# Reading a minibinder interface on a Moraxella thioredoxin family protein

A methionine sits near the start of a short helix in our target, a thioredoxin family protein from Moraxella. A leucine and an aspartate flank it, a loop carrying proline and phenylalanine leads up to it, and a second helix lies alongside. Facing this site is a 65-residue minibinder with two helices.

The target: MSPYLTSQPLSFDAIALLTKLGHDRHALRHMEATEFSALRHQILAALQASDTPAWYLLGTDGCHLCHEAQSIIHTALSVCAQMPTVCALDLADAADERLVDLLGRHIPILMTDSQLLCYPFGLMDIIPLASSV

The starting binder: NMKEIAEKILSELLPIMYEVQDRYDELIEEYGYDAEKNEEFRETKKLYKLLVVQVTTIMKFLKNN

The predicted pose of the binder on its target:
């Protein structure tokens, strides 16, 4: 393996945005759509996932709160006109360990097409997101 | 009319669900992964889940009528 083969690293701008979560877990709930789309793409690339029109639940295998998050997300989507696909992603798969350092204490994290929601989040945090498009 | 009554019930339940959710969120912030060991958290969680069922049931009724 080449010593210069790197995974999809996070940009300086992405690290700066994610660092805000350490001060306010709500910091990334109200980003401008284009700005968030760029951040989301980098997170997915760092997790070696394709950027598809889906919601992503970021967590770890065996995480109890991840099961609670999955349950409330499913319930919220059951009353929505649109039911986006929700895909679980494991932070342990991150090619850039800084992603784990920046996000690990905030799991489970729901990443939609427009926002990054750190747990806890409830029914009325999720329903407006599914209704926006 | 039953649709108007359902809307009134929902309007009364939503503030209550927000209060319970706020308490749930506070306990998660305070205890993290140890929250299940706390009796208040377990009781708050039960009530929150009950309210979620009631609210979503009414929302589904309104959606279909």
């Amino acid at each position: 393996m080449s010593p210069y083969l790197t995974s999809q690293p996070l940009s300086f701008d992405a690290i700066a945005l994610l660092t805000k979560l350490g001060h306010d877990r709500h910091a990334l709930r109200h980003m401008e759509a284009t700005e968030f789309s760029a951040l989301r793409h980098q997170i997915l690339a760092a997790l070696q996932a394709s950027d598809t029109p889906a919601w992503y639940l970021l967590g770890t295998d065996g995480c109890h709160l991840c099961h609670e998050a999955q349950s409330i997300i499913h319930t919220a989507l059951s009353v929505c006109a649109q039911m986006p696909t929700v895909c679980a992603l494991d932070l342990a798969d991150a090619a850039d360990e800084r992603l784990v350092d920046l996000l690990g204490r905030h799991i489970p994290i729901l990443m939609t097409d427009s926002q990054l929601l750190c747990y806890p989040f409830g029914l009325m945090d999720i329903i407006p997101l599914a209704s926006s498009v | 009319n039953m649709k108007e009554i359902a809307e009134k019930i929902l309007s009364e339940l939503l503030p209550i669900m927000y209060e319970v959710q706020d308490r749930y969120d506070e306990l998660i912030e305070e205890y993290g992964y140890d929250a299940e060991k706390n009796e208040e958290f377990r009781e708050t969680k039960k009530l929150y889940k009950l309210l979620v069922v009631q609210v979503t049931t009414i929302m589904k009724f309104l959606k279909n009528n």

Every structure and effect here comes from computation, and none has been measured. Mutated residues always belong to the binder, and the partners they touch belong to the target. Each mutant is built from, and compared with, the best design so far.

## 1. Positions 18, 21 and 55

Binder Tyr18 rests on target Met124, Gln21 hydrogen-bonds to Asp125, and Val55 lies against Leu123. What is your call on Tyr18→Ala, Gln21→Asn and Val55→Gln together: keep, cut or indifferent?

Cut; predicted binding worsens sharply, and no reliable complex emerges. The shorter Asn may fall short of its partner, and Gln brings a polar group to a greasy contact, but we cannot apportion the blame.

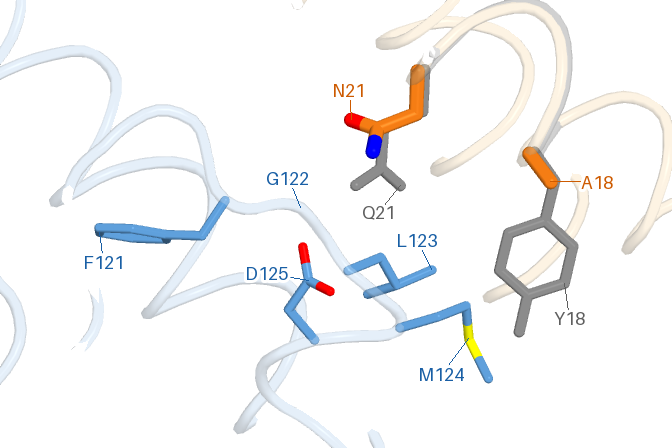
Gln21→Asn and Tyr18→Ala, overlaid on the earlier pose near target Met124 and Asp125, with old side chains gray, new ones orange and target residues blue. Dashes in these pictures mark polar contacts in a single prediction; the text goes by what most predictions agree on, which may be fewer bonds.

## 2. Positions 36 and 56

Glu36 sits near the like-charged target Glu68, while Thr56 nestles among Thr75, Val79 and Leu123. Should Glu36→Gln with Thr56→Asp be considered a gain-of-binding mutant?

No, it is predicted to lose a great deal, and its placement becomes uncertain. Removing a repulsion should be harmless, so suspicion falls on burying a carboxylate among largely nonpolar neighbors.

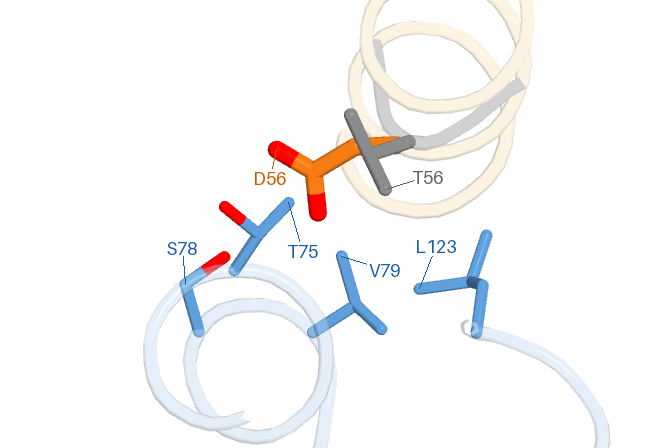
Thr56→Asp, overlaid on the earlier pose beside target Thr75, Val79 and Leu123.

## 3. Position 56

Consider that same threonine, between target Thr75, Val79 and Leu123. Is the binder improved by Thr56→Met alone?

It appears not; modelled binding falls steeply, with no trustworthy pose. Methionine is hydrophobic but long. Taken with the aspartate mutant, this suggests a tight spot suited to a compact, uncharged side chain.

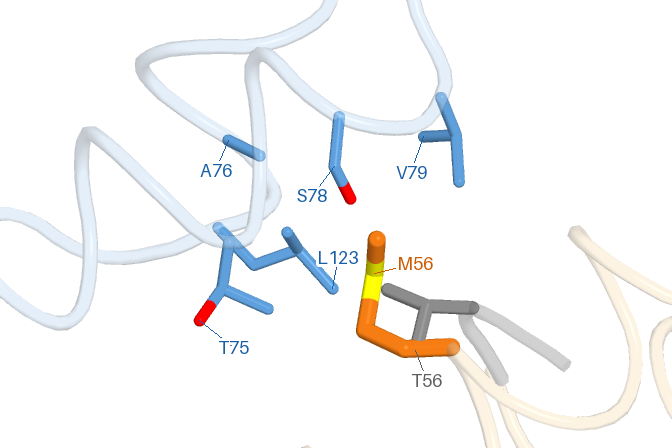
Thr56→Met beside target Thr75, Val79 and Leu123.

## 4. Positions 14, 48 and 49

Leu14 touches target Met124, Tyr48 hydrogen-bonds to the Leu123 backbone, and Lys49 forms a salt bridge with Glu68. Would you keep Leu14→Pro, Tyr48→Phe and Lys49→Asp, cut them, or shrug?

Cut them; computed binding is far worse, and the binder finds no convincing seat. Any could be responsible: proline disrupts helices, phenylalanine lacks the bonding hydroxyl, and aspartate turns attraction into repulsion.

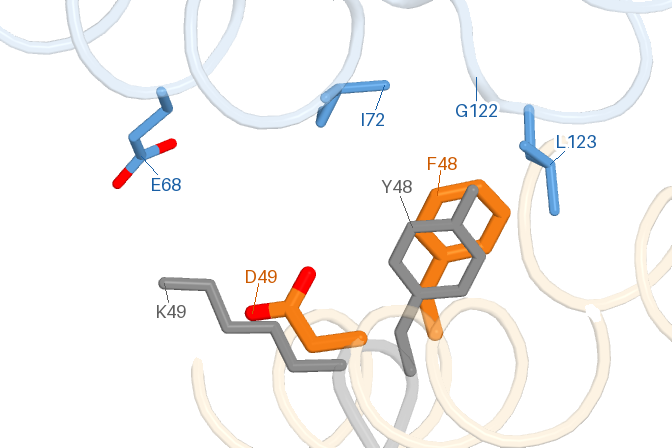
Tyr48→Phe and Lys49→Asp near target Glu68 and Leu123.

## 5. Positions 29, 36 and 45

Glu29 pairs with target Arg25, while Glu36 lies near target Glu68 and Lys45 bridges to it. Do Glu29→Arg, Glu36→Ala and Lys45→Ile gain binding?

No, the predicted loss is large, and the docking is unresolved. Setting one arginine against another is a plausible cause, though the other mutations may contribute.

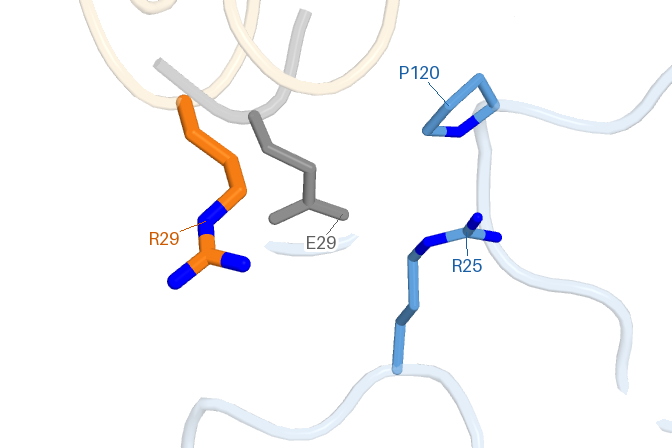
Glu29→Arg near target Arg25 and Pro120.

## 6. Positions 17, 49 and 55

Met17 covers target Leu123 and Met124, Lys49 pairs with Glu68, and Val55 meets Leu123. Is the binder improved by Met17→Val, Lys49→His and Val55→Trp?

It appears not; predicted binding worsens, and there is no dependable pose to inspect. Shortening one hydrophobic side chain while greatly enlarging another may spoil the fit around Leu123.

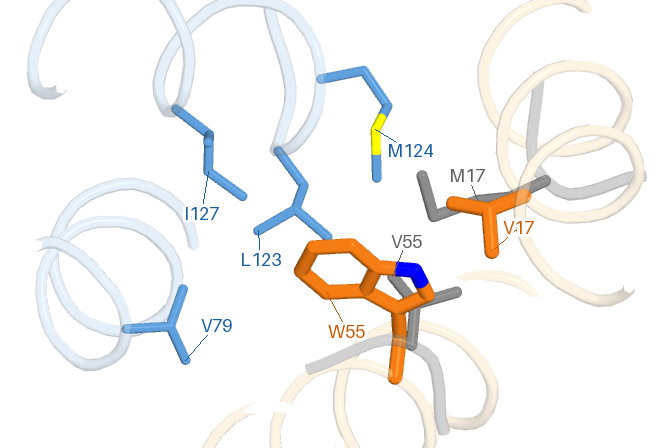
Val55→Trp and Met17→Val near target Val79, Leu123 and Met124.

## 7. Positions 18 and 47

Tyr18 leans on target Met124, and Leu47 has no lasting contact with the target. Keep, cut or indifferent on Tyr18→Asn with Leu47→Arg?

Keep; predicted binding improves, and this becomes the best design so far. Asn18 still touches Met124, Arg47 stays clear of the target, and the bridge from binder Lys45 to Glu68 disappears. The contacts do not explain the gain, but the aromatic ring seems dispensable.

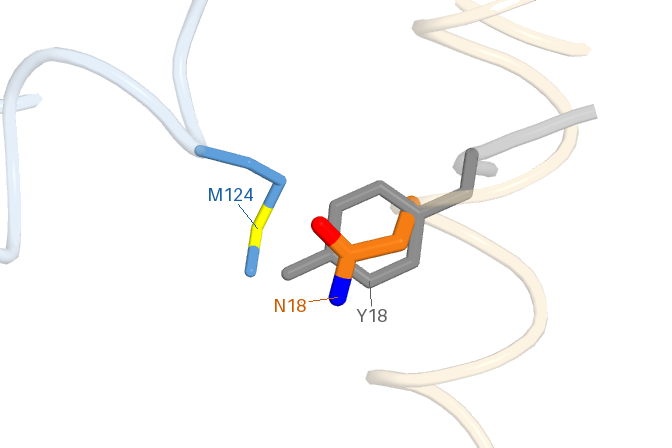
Tyr18→Asn beside target Met124.

## 8. Positions 24, 48 and 63

Tyr24 now grazes target Glu68, and Tyr48 bonds to the Leu123 backbone. Lys63 lies on Val79 and bonds to the backbone of Ser78 and Cys80. Should Tyr24→Thr, Tyr48→Gln and Lys63→Arg count as a gain?

No, the mutant loses predicted binding. Thr24 reaches Pro120, but Gln48 and Arg63 only brush the target, and binder Gln21 gives up its bond to Leu123. Losing those backbone hydrogen bonds probably outweighs the new contacts.

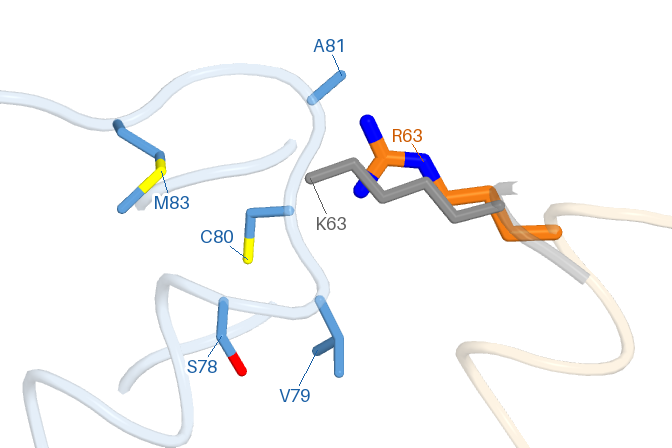
Lys63→Arg near target Ser78, Val79 and Cys80.

## 9. Positions 29 and 52

Glu29 touches target Pro120 and pairs with Arg25, while Val52 sits on Ile72. Do Glu29→Lys and Val52→His improve the binder?

It appears not; computed binding drops heavily, leaving no credible arrangement. Again a positive charge is placed by Arg25, and a bulkier, polar ring may also fit poorly against Ile72.

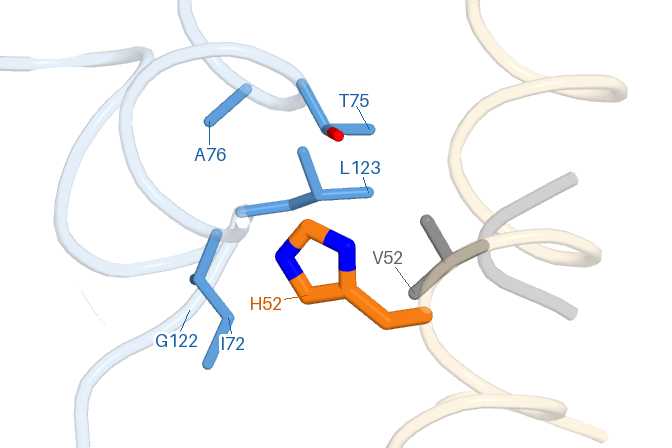
Val52→His near target Ile72, Thr75 and Leu123.

## 10. Positions 28, 60 and 63

Ile28 rests on target Pro120. Lys60 and Lys63 both touch Val79, the latter also bonding to the nearby backbone. What is your call on Ile28→Arg, Lys60→Ile and Lys63→Trp?

Cut; binding is predicted to worsen. Arg28 gains a salt bridge to Glu68, and Ile60 stays on Val79, but Trp63 shifts to Ala81 without the backbone bonds. Their loss may cost more than the bridge repays.

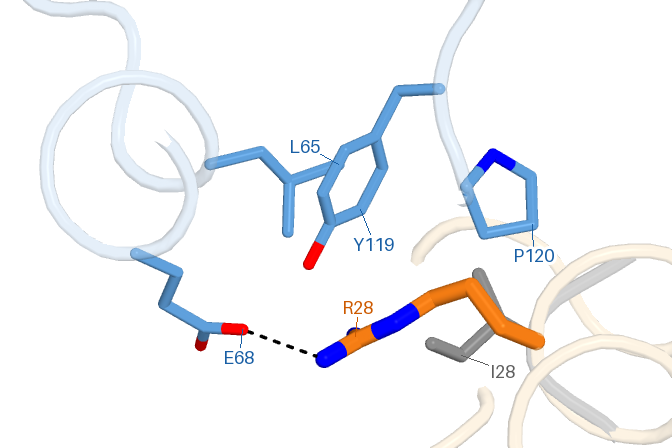
Ile28→Arg near target Glu68, Tyr119 and Pro120.

## 11. Positions 17, 21 and 55

Met17 and Val55 both contact target Leu123, and Met17 also meets Met124. Gln21 now hydrogen-bonds to Asp125 and to the backbone of Leu123 and Met124. Is Met17→Phe, Gln21→Trp and Val55→Thr a gain-of-binding combination?

No, the modelled loss is severe. Phe17 and Thr55 keep their partners, while Trp21 lies across Pro120, Phe121 and Gly122 with none of glutamine's hydrogen bonds. Packing seems a poor substitute for that polar network.

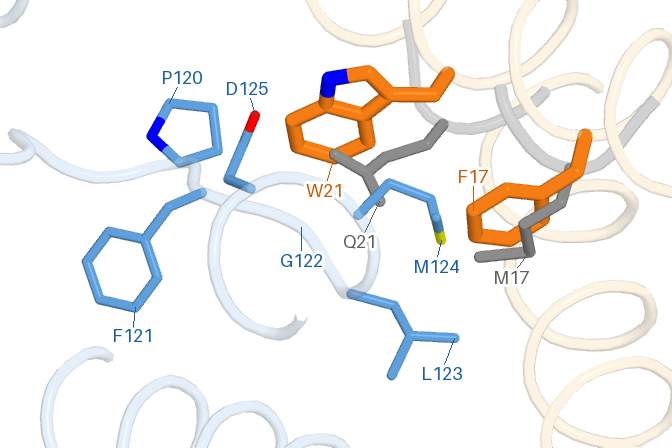
Gln21→Trp and Met17→Phe along target Pro120 through Asp125.

## 12. Positions 14 and 63

Leu14 presses on target Met124, and Lys63 bonds to the backbone of Ser78 and Cys80. Is the binder improved by Leu14→Gln and Lys63→Glu?

It appears not; expected binding declines. Both new residues scarcely reach the target, and binder Gln21 loses its backbone bonds, although Lys45 and Lys49 regain bridges to Glu68. Glutamate cannot donate to backbone carbonyls as lysine can, and glutamine probably suits Met124 less than leucine does.

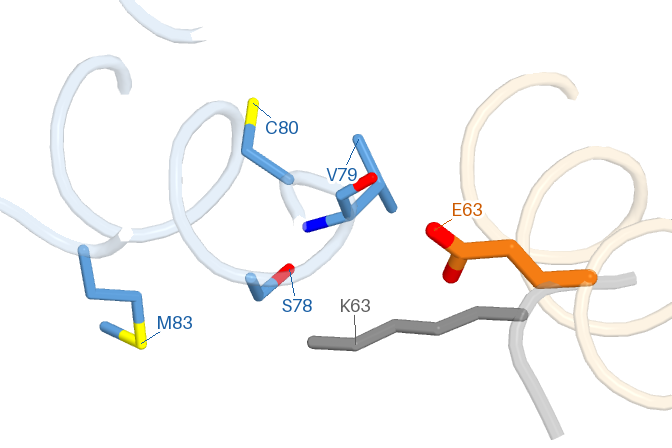
Lys63→Glu near target Ser78, Val79 and Cys80.

## 13. Positions 5, 29 and 60

Ile5 makes no regular contact with the target, Glu29 pairs with Arg25 beside Pro120, and Lys60 touches Val79. Keep, cut or indifferent on Ile5→Glu, Glu29→Ile and Lys60→Leu?

Keep; computed binding improves, and all three mutations enter the best design so far. Ile29 lies against Arg25 and Pro120 without a salt bridge, Leu60 meets Val79, and Glu5 stays off the interface. Binder Lys49 also bridges to Glu68 again. Nonpolar side chains may better suit the proline and valine, though no single mutation earns the credit.

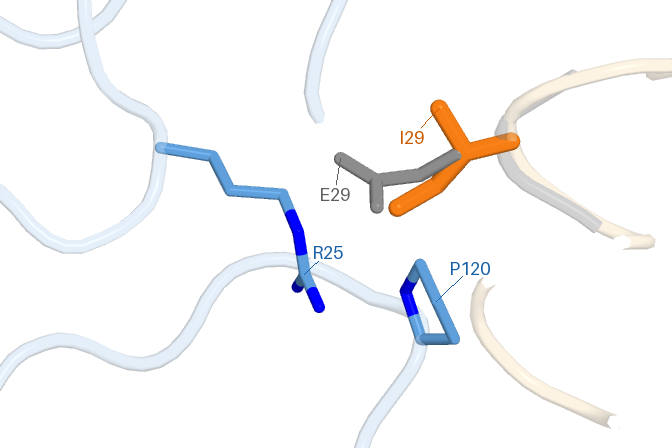
Glu29→Ile beside target Arg25 and Pro120.

## 14. Positions 29, 33 and 59

Ile29 contacts target Arg25 and Pro120, Tyr33 touches His64 from the binder's loop, and Met59 lies on Val79 and Ile127. Do Ile29→Thr, Tyr33→Val and Met59→Glu gain binding?

No, predicted binding falls a long way, and the complex cannot be placed with confidence. A charge between valine and isoleucine is the likeliest problem, although the other mutations also trim packing surface.

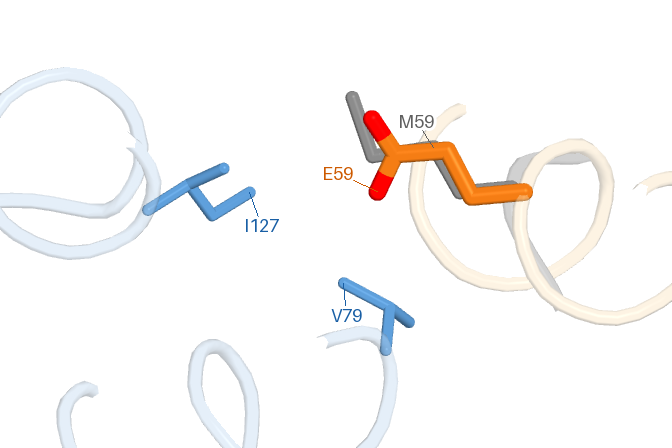
Met59→Glu, overlaid on the earlier pose beside target Val79 and Ile127.

## 15. Position 33

Tyr33 rests against target His64. Is the binder improved by Tyr33→Phe?

It appears not; the prediction hardly moves, and we retain tyrosine. Phe33 only skims His64, suggesting that neither the hydroxyl nor close contact here contributes much.

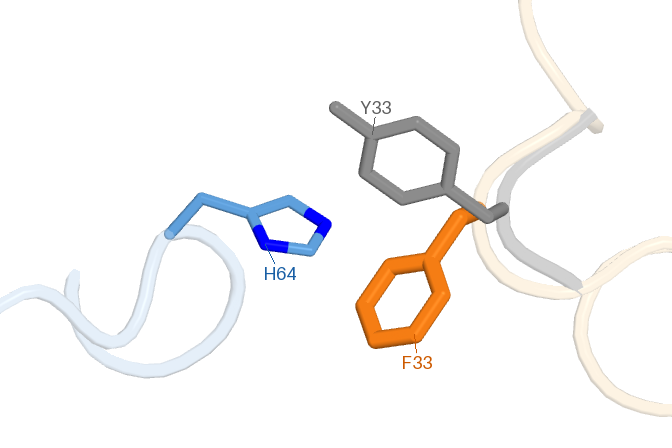
Tyr33→Phe beside target His64.

## 16. Positions 21 and 29

Gln21 bonds to target Leu123, Met124 and Asp125, while Ile29 touches Arg25 and Pro120. Would you keep or cut Gln21→Leu with Ile29→Glu, or does it make no difference?

Cut; modelled binding is much worse, with no settled pose. Earlier designs docked with Glu29, so suspicion falls mainly on Leu21, whose side chain cannot hydrogen-bond.

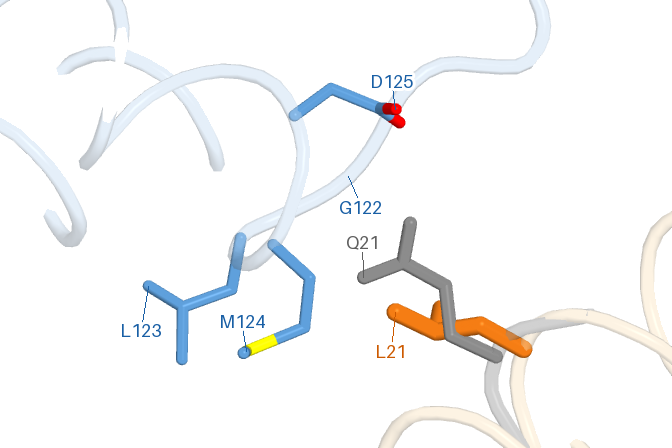
Gln21→Leu, overlaid on the earlier pose beside target Leu123, Met124 and Asp125.

## 17. Position 25

Binder Asp25 touches target Pro120 and sits near the like-charged Asp125. Should Asp25→Leu be considered a gain-of-binding mutation?

Yes, it gains predicted binding, and we carry it forward. Leu25 packs against both Pro120 and Phe121, probably helping by relieving repulsion and covering nonpolar surface. The gain comes even though binder Ile29 leaves target Arg25, Lys49 leaves Glu68, and Val55 leaves Leu123.

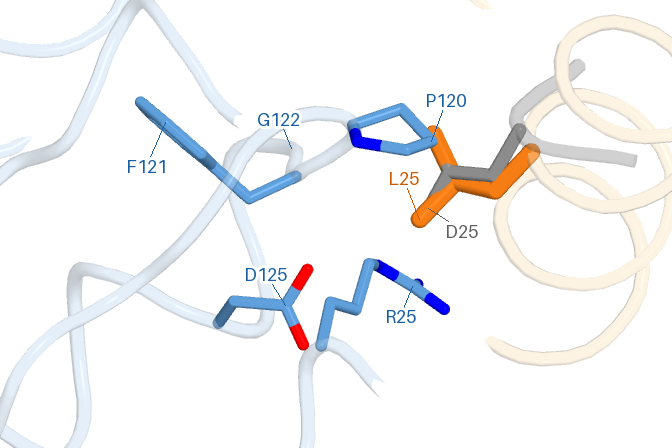
Asp25→Leu near target Pro120, Phe121 and Asp125.

## What this target wants

The best design overall carries Ile5→Glu, Tyr18→Asn, Asp25→Leu, Glu29→Ile, Leu47→Arg and Lys60→Leu. Its interface is modelled with confidence, and it is predicted to bind far better than the starting binder.

The final binder: NMKEEAEKILSELLPIMNEVQDRYLELIIEYGYDAEKNEEFRETKKRYKLLVVQVTTIMLFLKNN

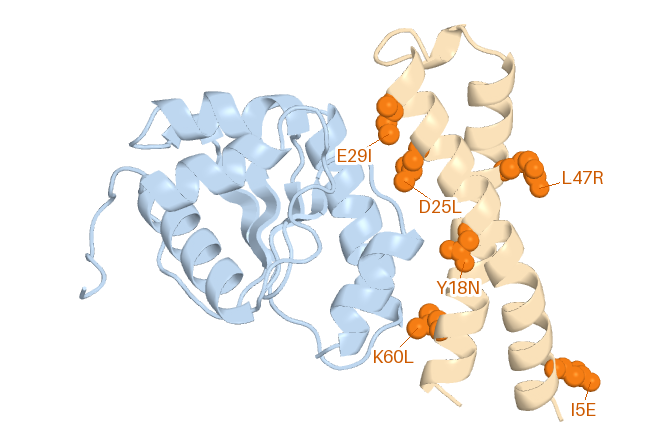
The whole final complex, with the target pale blue, the binder pale orange and side chains that differ from the start as orange spheres.

The predictions favor nonpolar cover for the target's greasy surfaces. Binder Leu14 and Met17 meet Met124, while Leu25, Ile28 and Ile29 gather around Pro120. On the binder's second helix, Val52 sits on Ile72, compact Thr56 fits among Thr75, Val79 and Leu123, and Met59 spans Val79 and Ile127.

They also favor well-placed hydrogen bonds to the target's backbone: Gln21 to Leu123 and Met124 (as well as to Asp125), Tyr48 to Leu123, and Lys63 to Ser78 and Cys80. Every mutant replacing one of these three fares worse, though always alongside other mutations.

The predictions argue against a long side chain at binder position 56 and, less directly, against acids at 56 or 59 and positive charge at 29. At position 25, they prefer leucine to an acid near target Asp125. Salt bridges to target Glu68 seem optional, since the final design has none.